The starting design was an antibody Fv that sat against a bacterial protein annotated as "Pathogenicity locus", using loops from both chains.

Target, possibly a single domain: MVQSTTTFETIPGIGPNLAQDLQELGFTEASELRGQDPERMFEDLCQLRGQRVDRCVLYAFRCAVYFVSNESHEAELLRWWNWKDRAL

Starting design: VH: QVQLQQSGPRLVRPSQTLSLTCAISGDSITAFNYDWSWIRQSPSRGLEWLGRTFYQYKWYNEYAVSVKSRITVNPDTSRNQFTLQLNSVTPEDTALYYCARLTYDFDIDELDYWGQGTLVTVSS VL: QSALTQPASVSGSPGQSITISCTGTSSNIGDYNAVTWYQQHPDKAPKVLLYYVNKRASGVSSRFSGSKSGNTASLTISGLQAEDQADYHCSSPSGDYVVVFGGGTKLTVL

Folding the sequences together gives this model.
Amino acid sequence: MVQSTTTFETIPGIGPNLAQDLQELGFTEASELRGQDPERMFEDLCQLRGQRVDRCVLYAFRCAVYFVSNESHEAELLRWWNWKDRAL
Amino acid sequence: QVQLQQSGPRLVRPSQTLSLTCAISGDSITAFNYDWSWIRQSPSRGLEWLGRTFYQYKWYNEYAVSVKSRITVNPDTSRNQFTLQLNSVTPEDTALYYCARLTYDFDIDELDYWGQGTLVTVSS
Amino acid sequence: QSALTQPASVSGSPGQSITISCTGTSSNIGDYNAVTWYQQHPDKAPKVLLYYVNKRASGVSSRFSGSKSGNTASLTISGLQAEDQADYHCSSPSGDYVVVFGGGTKLTVL
């Protein structure tokens, strides 16, 4: 089975490292992020790594789920740092 | 390797529009997760980010509050370039203007690329 | 009027270590690990030295290191060399301005 990390790299703020993280969390394509819980994704990643992960990754996950879950977007909500205090 | 080449007039009269062009080689302006930005530098203000355009299936723009009533940044995909238009300039807009590709992601070792700079003087 | 505060100048002798500070607020530096440091030699465009607080750009010497505590980021240059004489700028994302810069620091190597 072949899963390209470039599928996830089309999501704002998701580069090769975060794309690999998403693959290790069991996602195979960007559309699967629709309706996902970024808090759960972050908790699962921390568990997988066996240590605390930078909270900015959580903000990036929130941004990613927002992007995939909506057909139109506000430009500022495509910037991961604007997801520090904002929930889906 | 990515290169950014700037062009445009170096002298602009007050109340006119400052227009600059940034041509990109070695990369596509539609590459995801890059910001195509304009930044200026003056002795009194230092480095000042003006605005950007970026592509994520659609084109988006963001502008600094200080100039957003006067600025437009437009991509041109057919020529692989982007432009700055700054309307109603005053001598306070005299500065060294740079275009830049700024990386937006968490990747290690990504490099920003800057144009050569254009010193624009606003004078009558 | 810079959103981030840097000292105007710093000096050191060859071989010494120096530190340049960059102070902002919780809305830019404090809550994010996204500080970038630039080196700018005369008549040249800025070049990235460090990003995400402490990650070195490709080809940057390990003499350059970064850290952050609270609302203050720091660039440390160890083993100071003559070619380190340059202007140094910090930047951070900010919700209100997208990207904000410090006022810049002129480093003189004596």
């Amino acid at each position: 089975m072949v899963q390209s990390t470039t599928t996830f790299e089309t999501i704002p703020g998701i580069g090769p490292n975060l794309a690999q993280d998403l693959q290790e969390l069991g996602f195979t394509e960007a559309s699967e992020l629709r309706g996902q819980d970024p808090e759960r994704m972050f908790e699962d990643l921390c568990q997988l790594r066996g240590q605390r992960v930078d909270r900015c990754v959580l903000y990036a996950f929130r941004c990613a789920v927002y992007f995939v879950s909506n057909e139109s977007h506000e430009a500022e909500l495509l910037r991961w740092w604007n997801w520090k205090d904002r929930a889906l | 390797q990515v290169q950014l080449q700037q062009s445009g007039p170096r002298l602009v009269r007050p109340s006119q529009t400052l227009s600059l062009t940034c041509a990109i080689s070695g990369d596509s302006i539609t590459a995801f997760n890059y910001d195509w930005s304009w930044i200026r530098q003056s002795p009194s203000r230092g480095l000042e980010w003006l605005g950007r355009t970026f592509y994520q299936y659609k084109w988006y723009n963001e502008y600094a509050v200080s100039v957003k009533s006067r600025i437009t940044v437009n991509p041109d995909t057919s020529r692989n370039q982007f432009t700055l238009q700054l309307n109603s300039v005053t001598p306070e807009d005299t500065a060294l203007y740079y275009c830049a590709r700024l990386t937006y992601d968490f990747d290690i070792d990504e490099l920003d690329y800057w144009g050569q700079g254009t010193l624009v003087t606003v004078s009558s | 009027q810079s959103a981030l505060t840097q000292p105007a100048s710093v000096s050191g002798s060859p071989g010494q270590s120096i530190t340049i500070s960059c102070t902002g607020t919780s809305s830019n530096i404090g809550d994010y690990n996204a500080v970038t440091w630039y080196q700018q030699h005369p008549d040249k465009a800025p070049k990235v030295l460090l990003y995400y607080v402490n990650k070195r750009a490709s080809g940057v010497s390990s003499r350059f290191s970064g850290s952050k505590s609270g609302n203050t980021a720091s660039l440390t240059i160890s083993g100071l060399q003559a070619e380190d004489q340059a202007d140094y700028h910090c930047s951070s994302p900010s919700g209100d301005y997208v990207v904000v810069f410090g006022g810049g620091t002129k480093l003189t190597v004596l």

Every structure and binding outcome described here was computed, not measured. Binder residues carry H: (heavy) or L: (light), target residues have no prefix, and numbering is sequential along each chain.

In CDR-H3, H:Phe106 lay against Leu18, Cys56 and Trp80, and H:Asp105 against Gly15. H:Asn33 hydrogen-bonded to the backbone of Glu9, Ile11 and Gly13, while CDR-H2 covered Phe67, His73 and Leu78. The light chain met Asp54, Trp80, Trp81 and Lys84.

## Variant 1

H:p.Tyr57Arg + L:p.Gly95Ala left predicted binding essentially unchanged, so the starting design remained the incumbent, the best so far. In CDR-H2, arginine lay against Phe67 as tyrosine had. The CDR-L3 alanine only grazed Arg79 and Asn82, adding little to glycine's faint contact with Asn82.

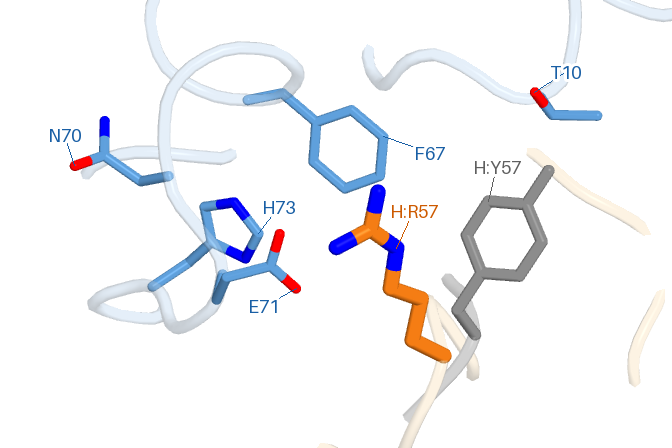
H:p.Tyr57Arg near Thr10 and Phe67, with the old side chain gray, the new one orange and target residues blue. Here and below, any dashes link polar atoms that lie close in one sampled model; some don't hold up in repeat predictions, and the text doesn't count them.

## Variant 2

With H:p.Asp109Tyr, predicted binding was much stronger, and this became the incumbent. The CDR-H3 aspartate had made no lasting contact, whereas tyrosine rested on Trp81. An aromatic ring probably suited that indole better than a carboxylate did. Other contacts shifted too: H:Tyr104 gained a backbone hydrogen bond to Trp80, and H:Asp35 lost its salt bridge to Arg79.

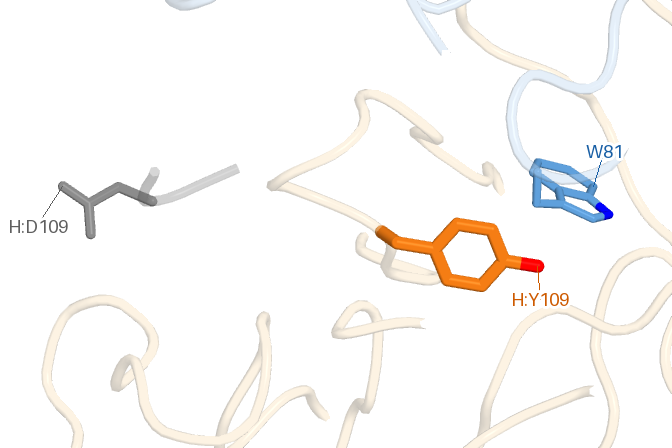
H:p.Asp109Tyr beside Trp81, with the old binder laid onto the new pose.

## Variant 3

H:p.Phe106Trp + L:p.Asp31Gln made predicted binding much weaker. Tryptophan kept most of phenylalanine's neighbours but lost Trp80. In CDR-L1, glutamine still touched Lys84 but could not form aspartate's salt bridge. Either the larger ring or the missing charge could have been responsible.

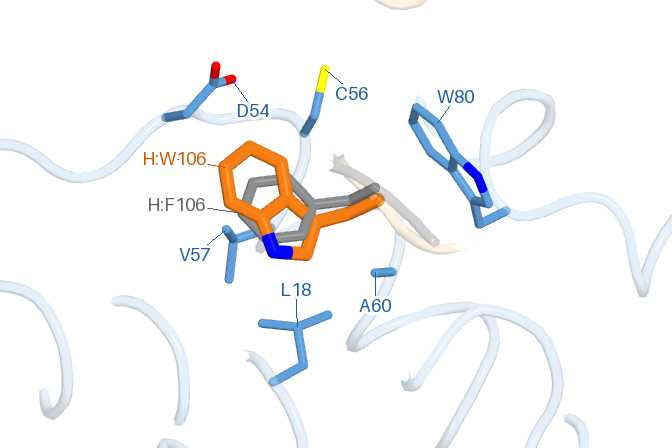
H:p.Phe106Trp among Leu18, Cys56, Val57 and Trp80.

## Variant 4

For H:p.Gln56Leu + L:p.Asp31Gln, predicted binding was much weaker. H:Gln56 in CDR-H2 had rested on Pro12, and L:Asp31 had paired with Lys84. The variant could not be placed reliably, so its contacts were unknown. Sharing a substitution with variant 3 cast suspicion on removing the aspartate, although that was never tested alone.

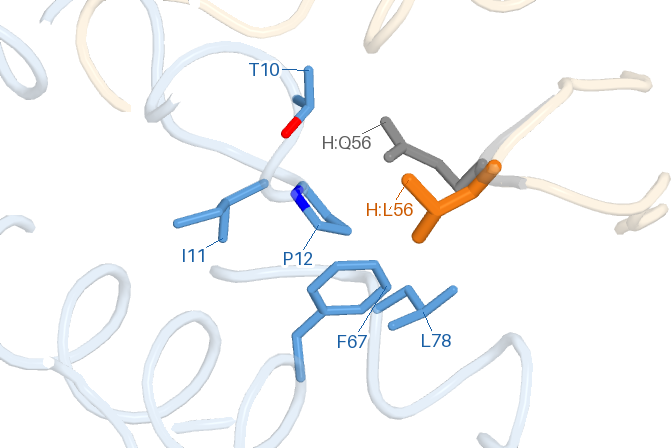
H:p.Gln56Leu near Pro12 and Leu78, with the variant laid onto the earlier design's pose.

## Variant 5

H:p.Asn33His + H:p.Asp105Leu gave stronger predicted binding, and both were carried forward. In CDR-H1, histidine kept hydrogen bonds to the Glu9 and Ile14 backbone, gave up those to Ile11 and Gly13, and added packing against Glu9 and Ile14. Leucine covered Gly13 as well as Gly15. Glycines leave the backbone exposed, and a nonpolar side chain can lie there without the cost of stripping water from a charge.

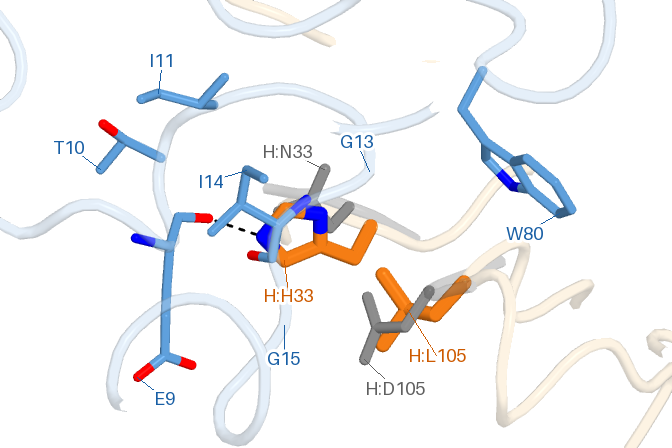
H:p.Asn33His + H:p.Asp105Leu beside Glu9, Gly13, Ile14 and Gly15.

## Variant 6

L:p.Ser94Glu made no clear difference to predicted binding and was not kept. The CDR-L3 serine's backbone hydrogen bond to Trp81 gave way to a glancing contact. However, L:Gly95 gained such a bond and L:Asp96 formed a salt bridge with Arg79, perhaps balancing the loss.

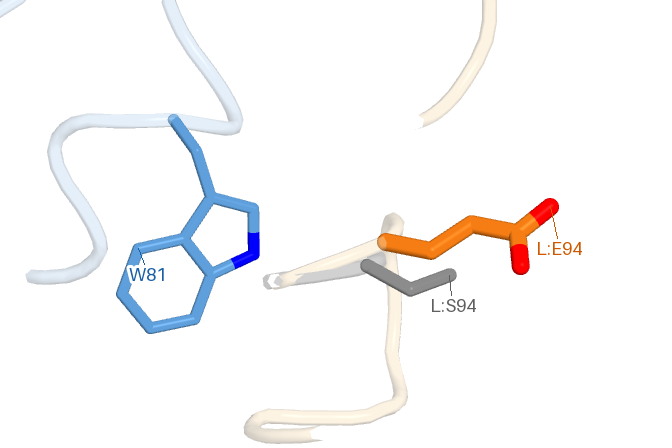
L:p.Ser94Glu beside Trp81.

## Variant 7

After H:p.Phe106Ile, predicted binding was weaker. Isoleucine retained Leu18, Cys56, Val57 and Trp80, lost Asp54 and reached Ala60. With such similar neighbours, the difference probably lay in shape: a flat ring may have filled this largely hydrophobic site better than a smaller, branched chain.

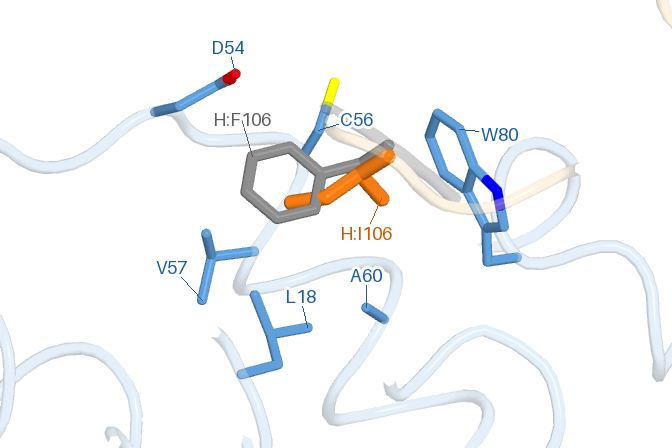
H:p.Phe106Ile among Leu18, Asp54, Val57, Ala60 and Trp80.

## Variant 8

H:p.Phe106Arg + H:p.Tyr109Met produced far weaker predicted binding. Of phenylalanine's partners, arginine kept only Val57, while methionine held Trp81 but lost tyrosine's contact with Trp80. Placing a charge in a nonpolar site was a likely cost, though it could not be separated from losing the tyrosine ring.

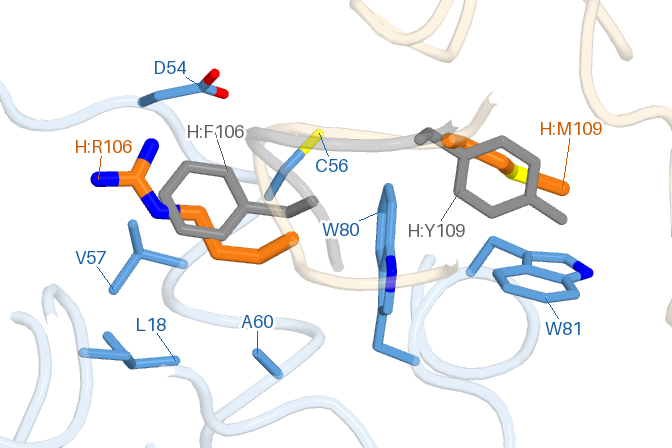
H:p.Phe106Arg + H:p.Tyr109Met with Leu18, Val57, Trp80 and Trp81.

## Variant 9

The reversion H:p.Leu105Asp left predicted binding much weaker. Aspartate touched Gly15 but no longer Gly13, and a new backbone hydrogen bond between H:Phe106 and Gly13 did not compensate. This isolated half of variant 5 and showed that leucine mattered, plausibly as an uncharged cover for the glycine-rich loop.

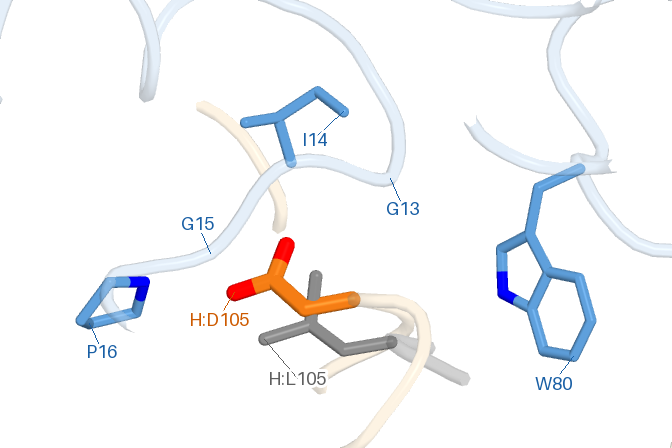
H:p.Leu105Asp beside Gly13, Ile14, Gly15 and Pro16.

## Variant 10

With H:p.His33Asn + H:p.Tyr57Gly, predicted binding stayed about level, and the incumbent stood. Asparagine exchanged histidine's packing for renewed hydrogen bonds to the Ile11 and Gly13 backbone. Glycine lost tyrosine's hydrogen bond to Thr10 and its packing against Thr10 and Phe67. Either those contacts were worth little or the substitutions offset each other.

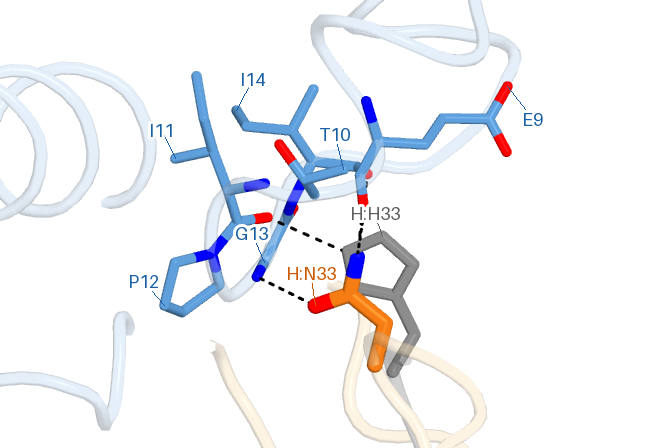
H:p.His33Asn along the target stretch from Glu9 to Ile14.

## Variant 11

H:p.Tyr57Leu + L:p.Tyr52Asn led to much weaker predicted binding. Leucine kept Phe67 but lost Thr10. In CDR-L2, the shorter asparagine lost tyrosine's hydrogen bond to Asp54 and found no stable partner. Because variants 1 and 10 had tolerated replacing H:Tyr57, the light-chain change seemed the likelier cause.

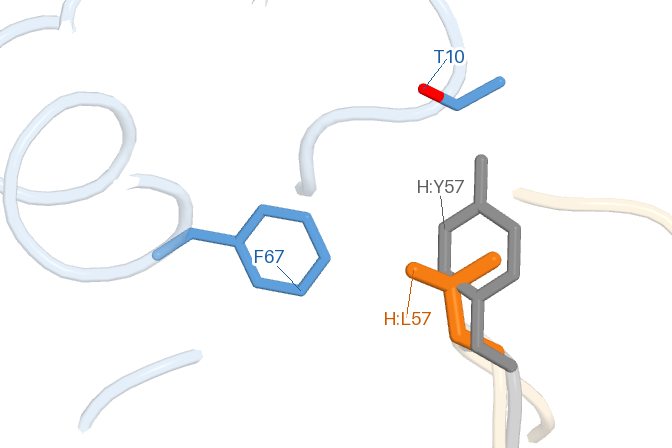
H:p.Tyr57Leu beside Thr10 and Phe67.

## Variant 12

Predicted binding for H:p.Arg52Pro + L:p.Tyr52Phe was far weaker. Proline removed a positive charge close to Arg79, which should have eased repulsion, but it also restricts the backbone and may have distorted CDR-H2. Phenylalanine lacked the hydroxyl that had bonded to Asp54 and merely brushed that residue. Either change could have dominated.

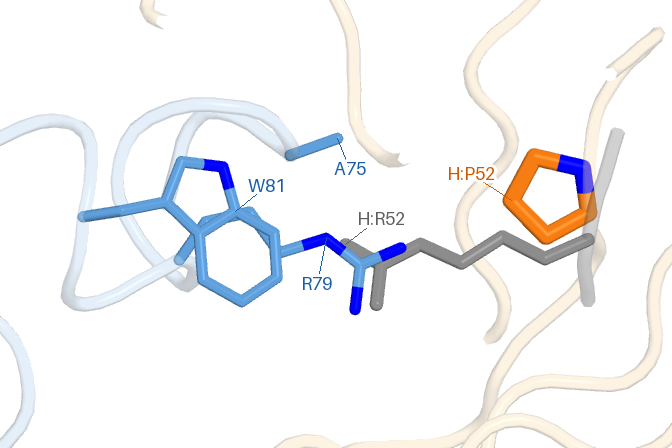
H:p.Arg52Pro near Ala75, Arg79 and Trp81.

## Variant 13

H:p.His33Asn + H:p.Phe54Asn yielded stronger predicted binding and became the incumbent. H:Asn33 regained hydrogen bonds to the Ile11 and Gly13 backbone while staying against Pro12. In CDR-H2, H:Asn54 gave up phenylalanine's contact with Leu78 without forming another. The restored bonds may have helped, but the contacts did not explain any benefit from H:Asn54, and neither substitution was isolated.

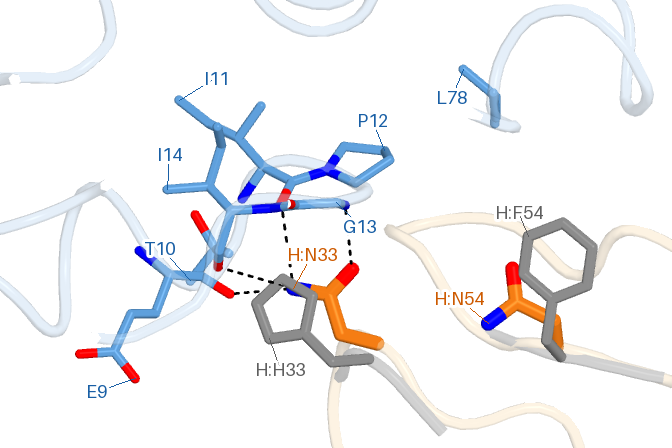
H:p.His33Asn + H:p.Phe54Asn with Glu9 through Ile14 and Leu78.

## Variant 14

H:p.Asn33Tyr + H:p.Tyr60Trp resulted in much weaker predicted binding. Asparagine had bonded to the target backbone, while H:Tyr60 in CDR-H2 had hydrogen-bonded to His73 and lain against Ala75 and Leu78. No dependable arrangement of the complex emerged, so crowding by the larger side chains remained a guess.

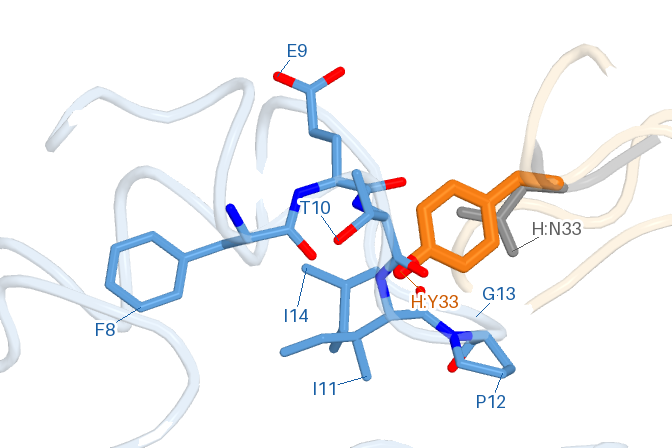
H:p.Asn33Tyr near Phe8 through Ile14, with the variant laid onto the earlier design's pose.

## Variant 15

With H:p.Asp35Glu + L:p.Tyr52Lys, predicted binding was far weaker. The CDR-H1 glutamate preserved the incumbent's salt bridge to Arg79. Lysine, despite its complementary charge, did not replace tyrosine's bond to Asp54. Every variant replacing L:Tyr52 thus lost that bond and fared poorly, although each carried another substitution.

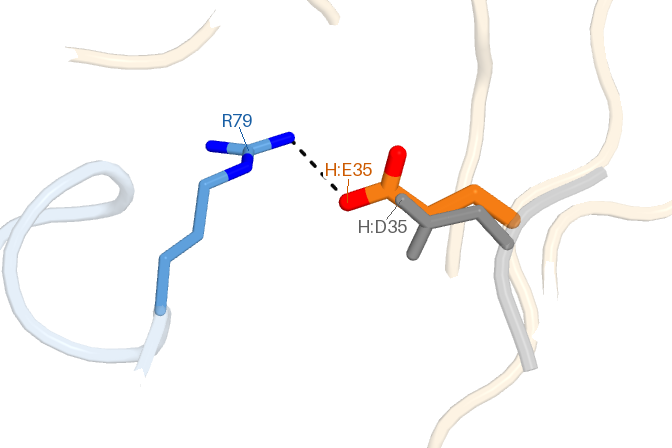
H:p.Asp35Glu beside Arg79.

## The final design

Variant 13 was the best overall, with much stronger predicted binding than the start and a confidently modelled interface. Its net changes were H:p.Phe54Asn + H:p.Asp105Leu + H:p.Asp109Tyr.

Final design: VH: QVQLQQSGPRLVRPSQTLSLTCAISGDSITAFNYDWSWIRQSPSRGLEWLGRTNYQYKWYNEYAVSVKSRITVNPDTSRNQFTLQLNSVTPEDTALYYCARLTYLFDIYELDYWGQGTLVTVSS VL: QSALTQPASVSGSPGQSITISCTGTSSNIGDYNAVTWYQQHPDKAPKVLLYYVNKRASGVSSRFSGSKSGNTASLTISGLQAEDQADYHCSSPSGDYVVVFGGGTKLTVL

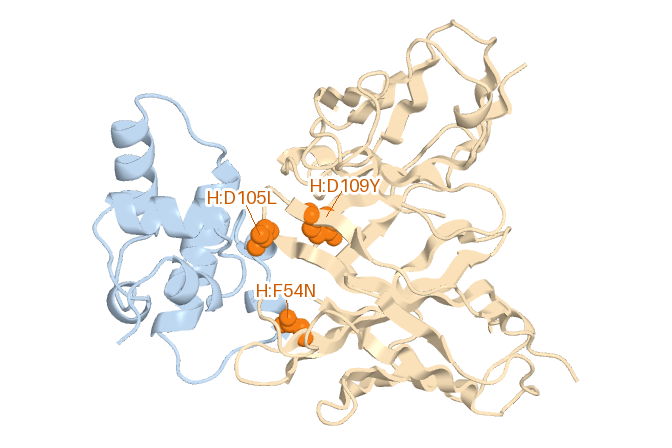
The whole final complex, with the target pale blue, the binder pale orange and side chains differing from the start as orange spheres.

The predictions favored nonpolar and aromatic side chains in CDR-H3: leucine at H:105 over Gly13 and Gly15, phenylalanine at H:106 among Leu18, Val57 and Trp80, and tyrosine at H:109 on Trp81. Single substitutions supported each choice.

Around this core, paired substitutions pointed more tentatively to specific polar partners: asparagine at H:33 for the target backbone (histidine was also accommodated), tyrosine at L:52 for Asp54, and aspartate at L:31 for Lys84. Aromatic rings at H:54 and H:57 appeared dispensable.

The predictions disfavored aspartate at H:105 or H:109 and isoleucine at H:106. With less certainty, they also argued against charge or extra bulk at H:106, proline at H:52, and tyrosine at H:33 combined with tryptophan at H:60.